# Side-chain swaps in a minibinder against a phage T4 protein

The target was the uncharacterized 17.5 kDa protein of the tk-vs intergenic region of Enterobacteria phage T4.

Target sequence: MIVKYIKGDIVALFAEGKNIAHGCNCFHTMGSGVAGQLTKAFPKILEADKLQTEWGDVTKLGSYSVYEKYFRTHKAYCFNLYTQFQPGPNFEYSALMNCMLELNEFGENKLIKPTIYMPRIGAGIGKGNWDIIEGILDTYSSKLEIVIVDWEPLL

Starting minibinder, 72 residues: MRKYSREERRIIQRAKDPRAERRAERKARKLQGQIAALPDSGALEPLRESLQRRLAMVQAELRELRRAKAAQ

Folding the sequences together gives this model.
């Protein structure tokens, strides 16, 4: 369930050891937006995409790859959610639904509901309707705590 | 020699994976089941349309993979 909206920097949150998720395409590219910022700081996010999935495979829509980053006392996860096939304004609501079904299964296997920080997936460049996207996130996340992060520069 | 388009290059690369056809077949069946199970509600229409688009994309890829295999 979405439990909170915050202003912040998802790259900094992952650097602090928080679990994060972001939307990506199926062509092993993360050059812009949130994905671009994340891979600039953490190249292993893109490496996980390339090692775990096939380039240009339309069947990976609705699944995810994951980068596990080890911190001193725990590990944090970056989930690469395949929510669109091509780059650009190509977000698919049903791909997000399927991603969330799989991510919720990840949460079912935890003693404590994991908290996952994510941007407004699909609402920007993807041209998705946030009211619909929010409904999907809430409906398919009973084993998760979701925090929506609206980007705010540190000034 | 004719230059391959981006889509042709994509299919050629995808056809090298011997599991690609089976994955496409399984995905198509899953999407068909999700469409059939979705309640008939206007509020769910954007989600139904998204499922239908993805099914069409997977079925098109399955046809192209089968065509590429038959040409081998």
């Amino acid at each position: 369930m979405i439990v909170k909206y915050i202003k912040g920097d998802i790259v900094a949150l992952f650097a602090e050891g928080k679990n994060i998720a972001h939307g990506c395409n199926c062509f092993h590219t993360m050059g812009s937006g949130v994905a671009g910022q994340l891979t600039k700081a953490f190249p292993k996010i893109l490496e996980a995409d390339k090692l775990q999935t096939e380039w240009g495979d339309v069947t990976k829509l609705g699944s995810y790859s994951v980068y596990e980053k080890y911190f001193r006392t725990h590990k944090a996860y970056c989930f690469n959610l395949y929510t669109q096939f091509q780059p650009g304004p190509n977000f698919e609501y049903s791909a997000l639904m399927n991603c969330m079904l799989e991510l919720n299964e990840f949460g079912e296997n935890k003693l404590i509901k994991p908290t996952i920080y994510m941007p407004r997936i699909g609402a920007g460049i993807g041209k998705g309707n946030w009211d619909i996207i929010e409904g999907i996130l809430d409906t398919y996340s009973s084993k998760l705590e979701i925090v929506i992060v609206d980007w705010e520069p540190l000034l | 020699m004719r230059k391959y388009s981006r889509e042709e290059r994509r299919i050629i690369q995808r056809a090298k994976d011997p599991r690609a056809e089976r994955r496409a077949e399984r995905k198509a069946r899953k999407l068909q089941g999700q469409i059939a199970a979705l309640p008939d509600s206007g509020a769910l229409e954007p989600l139904r349309e998204s499922l239908q688009r993805r099914l069409a994309m997977v079925q098109a890829e399955l046809r192209e993979l089968r065509r590429a295999k038959a040409a081998q």

All structures and binding effects described here came from computation rather than measurement.

The site had two parts. A target loop running from Glu54 to Asp57, acidic at both ends, led into Val58 and Thr59 and faced binder helices 1 and 2. Binder helix 3 lay across target Val58, Leu61, the stretch from Glu92 to Asn98, and Ile132. Each variant was compared with the best design up to that point, termed the reference. All swaps were made in the binder.

## 1. Arg23Phe/Arg53Lys

In the starting design, Arg23 in helix 2 formed a salt bridge with target Asp57, and Arg53 in helix 3 formed another with target Glu92. The variant was a poorer predicted binder and had no reliable pose. Phenylalanine cannot pair with a carboxylate and lysine pairs with a different geometry, so either swap may have contributed.

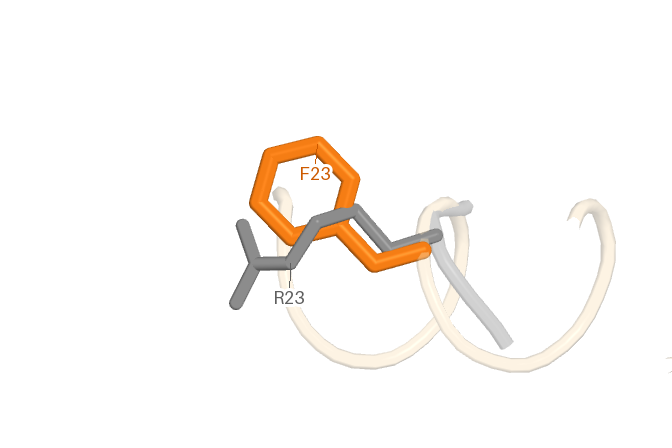
Arg23Phe, with the old binder laid onto the new pose, the old side chain gray and the new one orange; target residues, blue in close-ups, were too distant to draw. Throughout, dashed lines are the polar contacts of just the one model drawn; the text goes by what most predictions agree on, which may be fewer bonds.

## 2. Asp17Asn/Ala24Glu

Asp17, in a binder loop, sat near the like-charged target Glu54, while Ala24 in helix 2 grazed target Thr59. The pair was computed to be strongly unfavorable, and the binder could not be placed with confidence. A larger, acidic residue near the acidic target loop may have outweighed any relief from neutralizing Asp17.

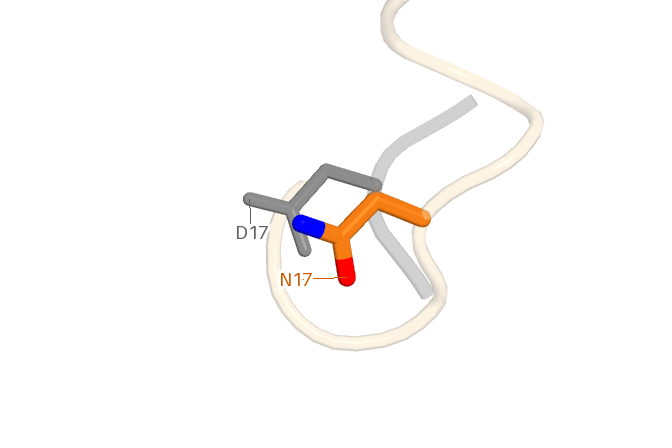
Asp17Asn, with the old binder overlaid on the new pose and no target residue in range.

## 3. Arg54Lys/Val58Ala

Arg54 in helix 3 lay against target Leu61, Glu92, Ser94 and Ala95, hydrogen bonding to the Leu61 and Ser94 backbones and the Ser94 and Asn98 side chains. Binder Val58 only brushed the target's own Val58. This variant was a much poorer predicted binder, with an uncertain pose. Lysine probably could not reproduce the branched hydrogen bonding of arginine, although its effect was not isolated.

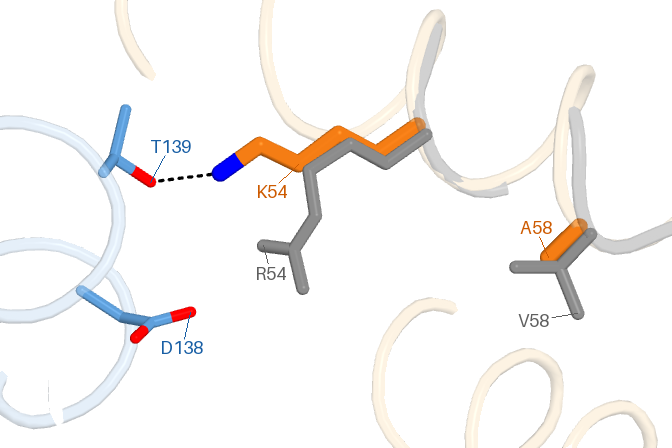
Arg54Lys/Val58Ala near target Asp138 and Thr139, with the old binder superposed on the new pose.

## 4. Arg23Ser/Met57Phe/Val58Tyr/Glu61Ile

Arg23 paired with target Asp57. In helix 3, Met57, Glu61 and, marginally, Val58 touched target Val58, with Glu61 also close to target Asp57. Together the swaps were computed to be unfavorable, and no dependable pose emerged. Loss of the salt bridge and crowding by the aromatic rings were both plausible causes.

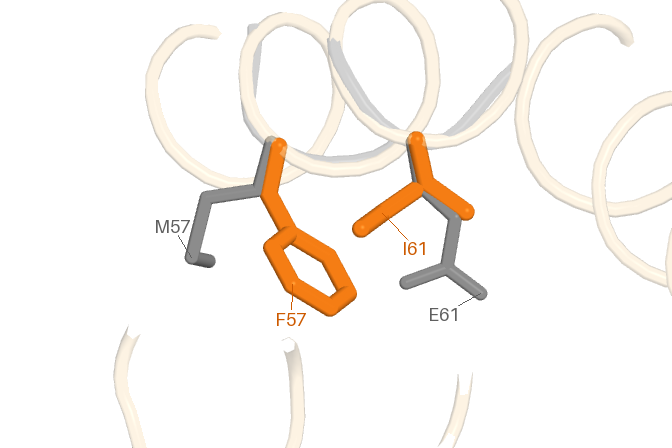
Glu61Ile and Met57Phe, with the old binder laid onto the new pose and no target residue near enough to draw.

## 5. Lys27Asn

Lys27 in helix 2 rested on target Thr59 and hydrogen bonded to the backbones of target Thr59 and Leu61. This single swap gave a much better predicted binder, which became the reference.

Asn27 kept the Thr59 contact without the hydrogen bonds. Elsewhere, binder Arg6 met target Trp55, and binder Arg14 and Arg23 gained salt bridges to target Glu54, while binder Arg10 left target Phe27 and Phe85. The local contacts did not explain the gain, but removing the long, charged lysine may have let helices 1 and 2 settle better against the acidic loop.

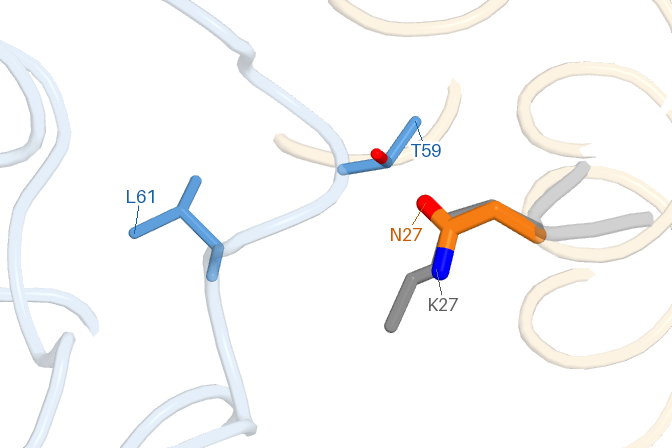
Lys27Asn beside target Thr59 and Leu61.

## 6. Ala15Arg/Asn27Leu/Arg54Met/Ala70Arg

Ala15 in helix 1 and Ala70 in helix 3 had no persistent target contacts. Asn27 touched target Thr59, and Arg54 hydrogen bonded to target Leu61, Ser94 and Asn98. The combination was computed to be highly unfavorable and left the pose unresolved. Suspicion fell on the lost Arg54 hydrogen bonds, though this variant alone could not separate the swaps.

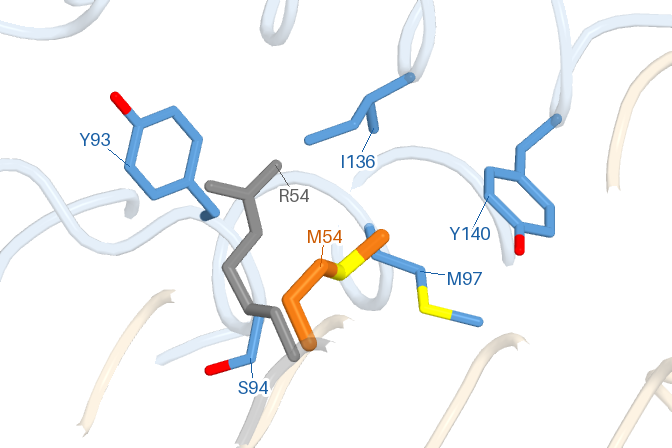
Arg54Met with target Tyr93, Ser94, Met97, Ile136 and Tyr140, the old binder overlaid on the new pose.

## 7. Arg54Met

Here Arg54 alone was replaced, at its seat against target Leu61, Glu92, Ser94 and Ala95. The result was a far poorer predicted binder that lacked a reliable pose. Methionine offers a long, flexible side chain without the charge or hydrogen-bond donors of arginine, which suggested that this reference depended on those polar interactions.

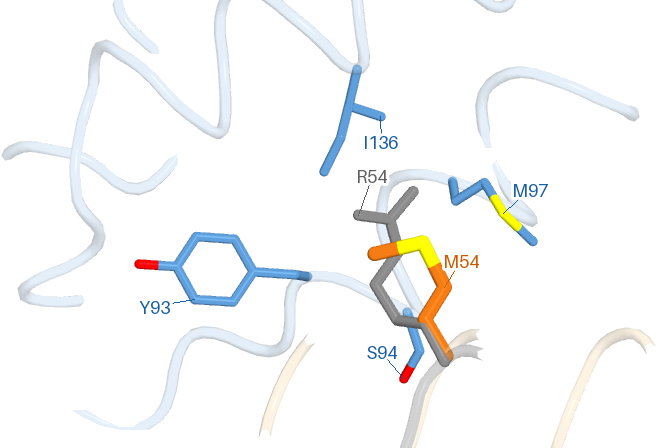
Arg54Met with target Tyr93, Ser94, Met97 and Ile136, the old binder superposed on the new pose.

## 8. Arg10Tyr/Asn27Gln/Leu47Thr/Glu61Ile

Arg10 in helix 1 lay along target Trp55 and Gly56, hydrogen bonding to the Gly56 backbone. Asn27 touched target Thr59, Leu47 in helix 3 covered target Tyr93, Ser94 and Met97, and Glu61 met target Val58. The set was computed to be strongly unfavorable, with no trustworthy placement. Removing a cation from the acidic loop and putting a small polar residue in place of Leu47 may have weakened both parts of the interface.

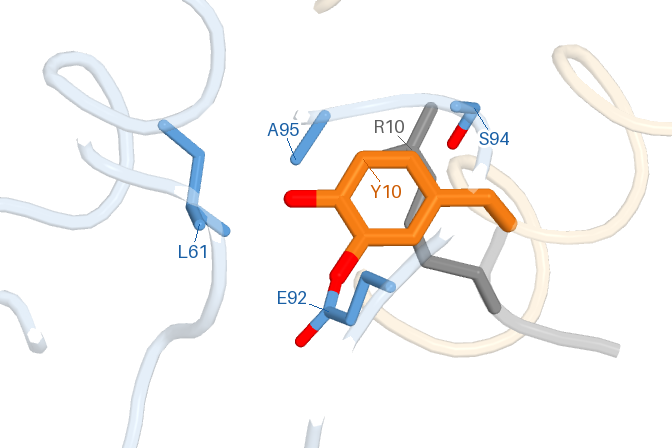
Arg10Tyr near target Leu61, Glu92, Ser94 and Ala95, with the old binder laid onto the new pose.

## 9. Glu7Ala

Glu7 in helix 1 made only glancing contact with target Trp55. The swap was computed to be roughly neutral and was not carried forward. Ala7 had no lasting contact. Binder Arg53 and Val58 gained packing against target Glu92 and Val58, respectively, while binder Arg14 and Arg23 lost their salt bridges to target Glu54. The glutamate appeared to contribute little.

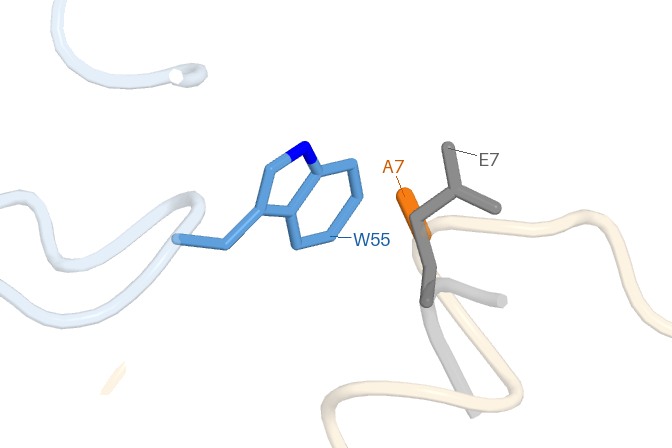
Glu7Ala next to target Trp55.

## 10. Arg10Leu/Arg23Gln/Gln34Trp/Ser50Gln

Arg10 contacted target Trp55 and Gly56, Arg23 paired with target Glu54 and Asp57, and Gln34 in helix 2 hydrogen bonded to target Asn98. Ser50 in helix 3 hydrogen bonded to target Glu92 and Ser94 and to the Tyr93 and Ser94 backbones. A much poorer predicted binder resulted, and its pose was uncertain. Every swap altered a polar contact, so the loss could not be assigned to any one.

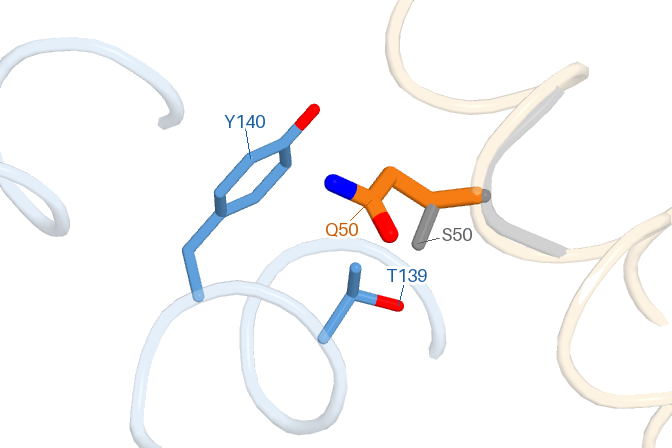
Ser50Gln near target Thr139 and Tyr140, with the old binder overlaid on the new pose.

## 11. Arg6Val/Glu7Phe/Arg10Gln/Met57Val

In helix 1, Arg6, Arg10 and, faintly, Glu7 touched target Trp55, and Arg10 also hydrogen bonded to target Gly56. Met57 lay against target Val58 and Phe85. These swaps were computed to be very unfavorable and gave no well-defined pose. Stripping arginines from beside the acidic loop may have been costly, as may introducing valines, which have short reach and suit helices poorly.

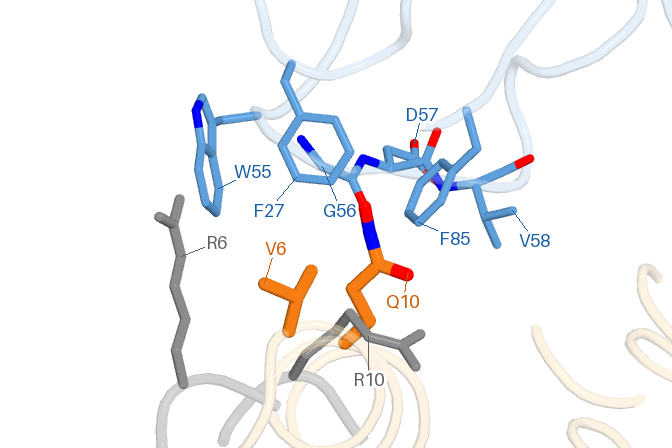
Arg10Gln and Arg6Val with target Phe27, Trp55, Gly56, Asp57, Val58 and Phe85, the old binder superposed on the new pose.

## 12. Ala20Arg/Glu61Leu

Ala20 in helix 2 had no stable target contact, and Glu61 in helix 3 rested on target Val58. The variant was a better predicted binder, and both swaps joined Asn27 in the reference.

Arg20 formed a salt bridge with target Glu54, and binder Leu61 kept the contact with target Val58, while binder Arg14 stopped packing against target Asp57. Either swap could have helped: one added a complementary charge, and the other gave a nonpolar target residue a nonpolar partner while removing a carboxylate near the acidic loop.

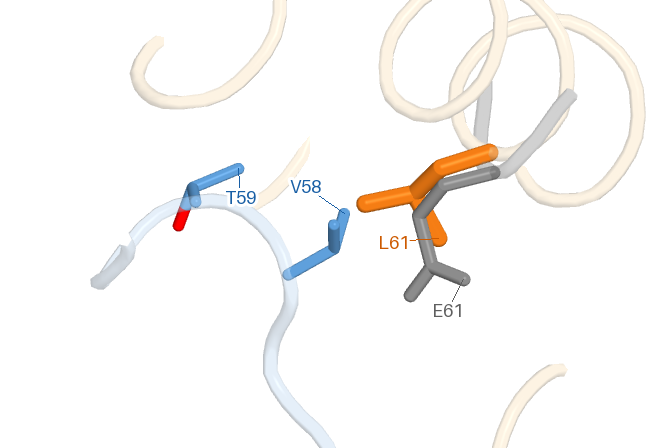
Glu61Leu beside target Val58 and Thr59.

## 13. Arg20Ala/Pro46Ala/Leu47Ile/Arg54Met

Arg20 paired with target Glu54. In helix 3, Pro46 touched target Tyr93 and Ile132, Leu47 covered target Tyr93, Ser94 and Met97, and Arg54 hydrogen bonded to target Leu61, Ser94 and Asn98. The variant was a comparable predicted binder, so the reference stood.

Ala20 lost the salt bridge, Ala46 kept only target Tyr93, and Ile47 shifted to target Ile136. Met54 retained the arginine's packing without its hydrogen bonds, and salt bridges to the acidic loop rearranged. The contrast with variant 7 suggested that binder Leu61 helped make Arg54 dispensable, although the accompanying swaps left this uncertain.

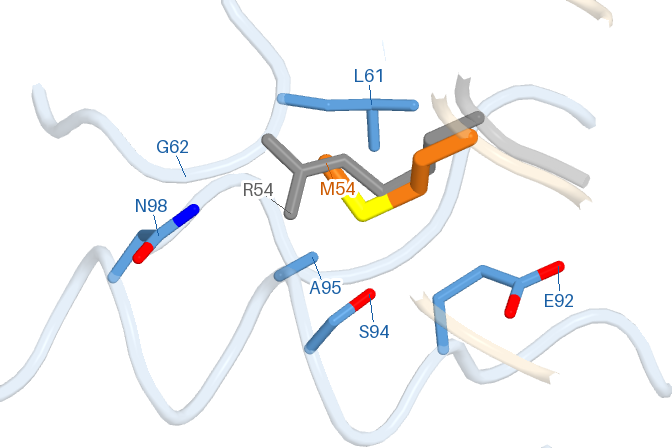
Arg54Met among target Leu61, Gly62, Glu92, Ser94, Ala95 and Asn98.

## 14. Lys3Arg/Arg20Ala/Asn27Ala/Arg54Met

Lys3, near the binder's N terminus, had no consistent contact. Arg20 paired with target Glu54, Asn27 touched target Thr59, and Arg54 linked target Leu61, Ser94 and Asn98. The net effect was computed to be about neutral, and the swaps were not kept.

Arg3, Ala20 and Ala27 made no lasting contacts, whereas Met54 fitted against target Leu61, Ser94 and Ala95. Binder Arg10 took over from Arg14 in pairing with target Glu54. Methionine was again tolerated with binder Leu61 present, and asparagine did not appear essential at position 27.

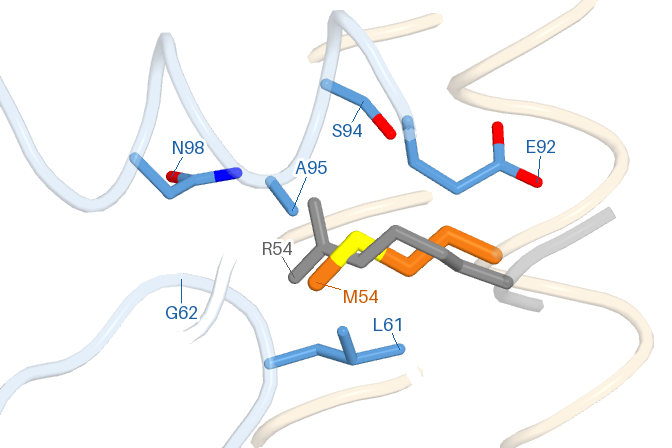
Arg54Met with target Leu61, Gly62, Glu92, Ser94, Ala95 and Asn98 around it.

## 15. Arg14Ala/Asn27Leu/Arg54Met/Glu64Asp

Arg14 in helix 1 paired with target Glu54 and hydrogen bonded to the target Trp55 backbone. Asn27 touched target Thr59, Arg54 held its network around target Ser94, and Glu64 in helix 3 had no regular partner. The combination was computed to be favorable and became the reference.

Leu27 lay on target Thr59 and Met54 on target Leu61, Ser94 and Ala95, while Ala14 and Asp64 had no steady partners. Binder Arg10 and Gln34 gained packing against target Asp57 and Met97, respectively, and binder Lys30 hydrogen bonded to target Asn98. Leu27 and Met54 had also appeared together in variant 6, so any benefit from this more hydrophobic center probably depended on its surroundings, perhaps including binder Arg20 and Leu61. No single swap could be credited.

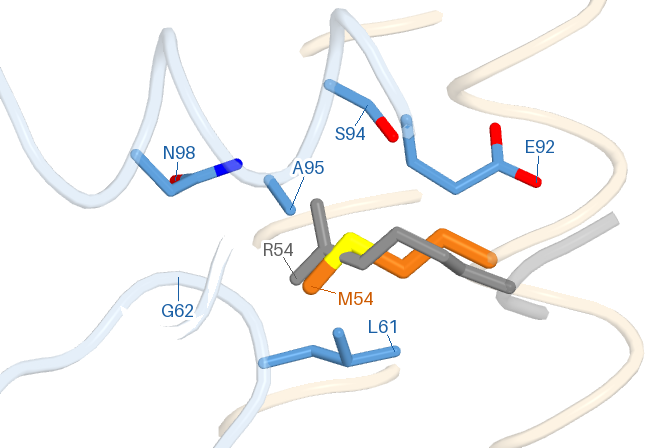
Arg54Met facing target Leu61, Gly62, Glu92, Ser94, Ala95 and Asn98.

## 16. Gln34Thr/Ser50His

Gln34 touched target Met97 and hydrogen bonded to target Asn98, while Ser50 was closely hydrogen bonded to target Glu92, Tyr93 and Ser94. The variant was a much poorer predicted binder and could not be placed reliably. Histidine, like glutamine in variant 10, may have been too large for the serine's niche, and threonine may have been too short to replace Gln34.

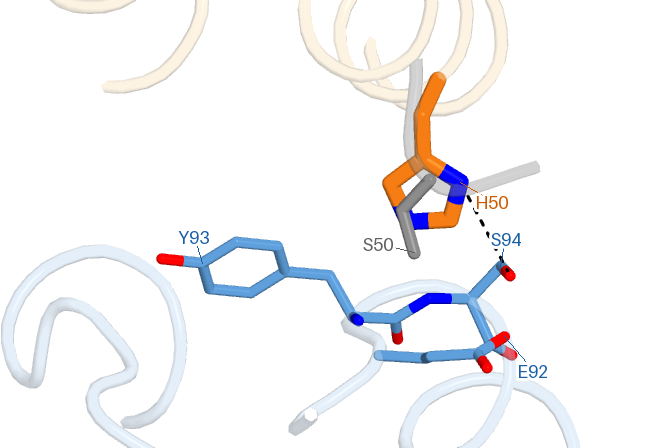
Ser50His with target Glu92, Tyr93 and Ser94, the old binder laid onto the new pose.

## The resulting design

Variant 15 was the best overall and a far better predicted binder than the start, with a confidently modelled interface. It carried Arg14Ala/Ala20Arg/Lys27Leu/Arg54Met/Glu61Leu/Glu64Asp.

Final sequence: MRKYSREERRIIQAAKDPRRERRAERLARKLQGQIAALPDSGALEPLRESLQRMLAMVQALLRDLRRAKAAQ

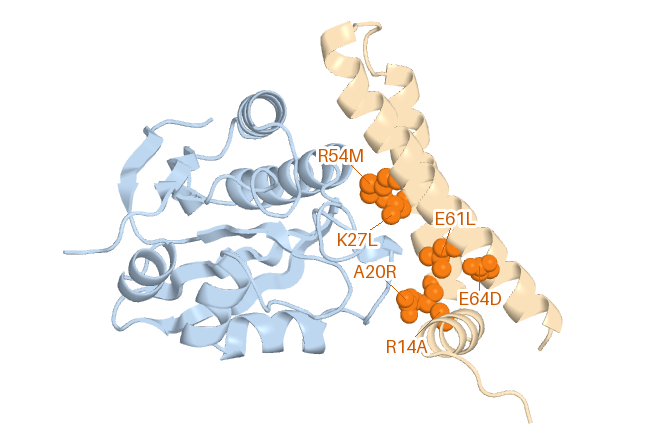
The final complex, with the target pale blue, the binder pale orange and side chains that differ from the start as orange spheres.

## What the predictions favored

At the acidic loop, the predictions favored designs with long cationic side chains. Binder Arg10 and Arg20 paired with target Asp57, and Arg20 also with target Glu54, while binder Arg6 and Arg23 met target Trp55 and Thr59. Individual salt bridges shifted readily, and binder Arg14 could be spared. Every variant that replaced Arg10 or Arg23 fared worse, although always alongside other swaps.

Along target Glu92 to Asn98, the favored designs kept a small hydrogen-bonding serine at binder position 50, glutamine at 34, arginine at 53, and nonpolar residues at 46, 47 and 51. Enlarging Ser50 while replacing Gln34 was strongly disfavored both times it was tried.

Between these regions, the best design placed hydrophobic side chains at binder positions 27, 54, 57 and 61, against target Val58, Thr59, Leu61, Phe85, Ser94 and Ala95. The predictions argued against lysine at binder position 27 and, less directly, against acids at 24 and 61 or aromatic rings at 57 and 58. Position 54 depended on context: arginine was favored while binder position 61 was glutamate, and methionine was accommodated only in designs with leucine there.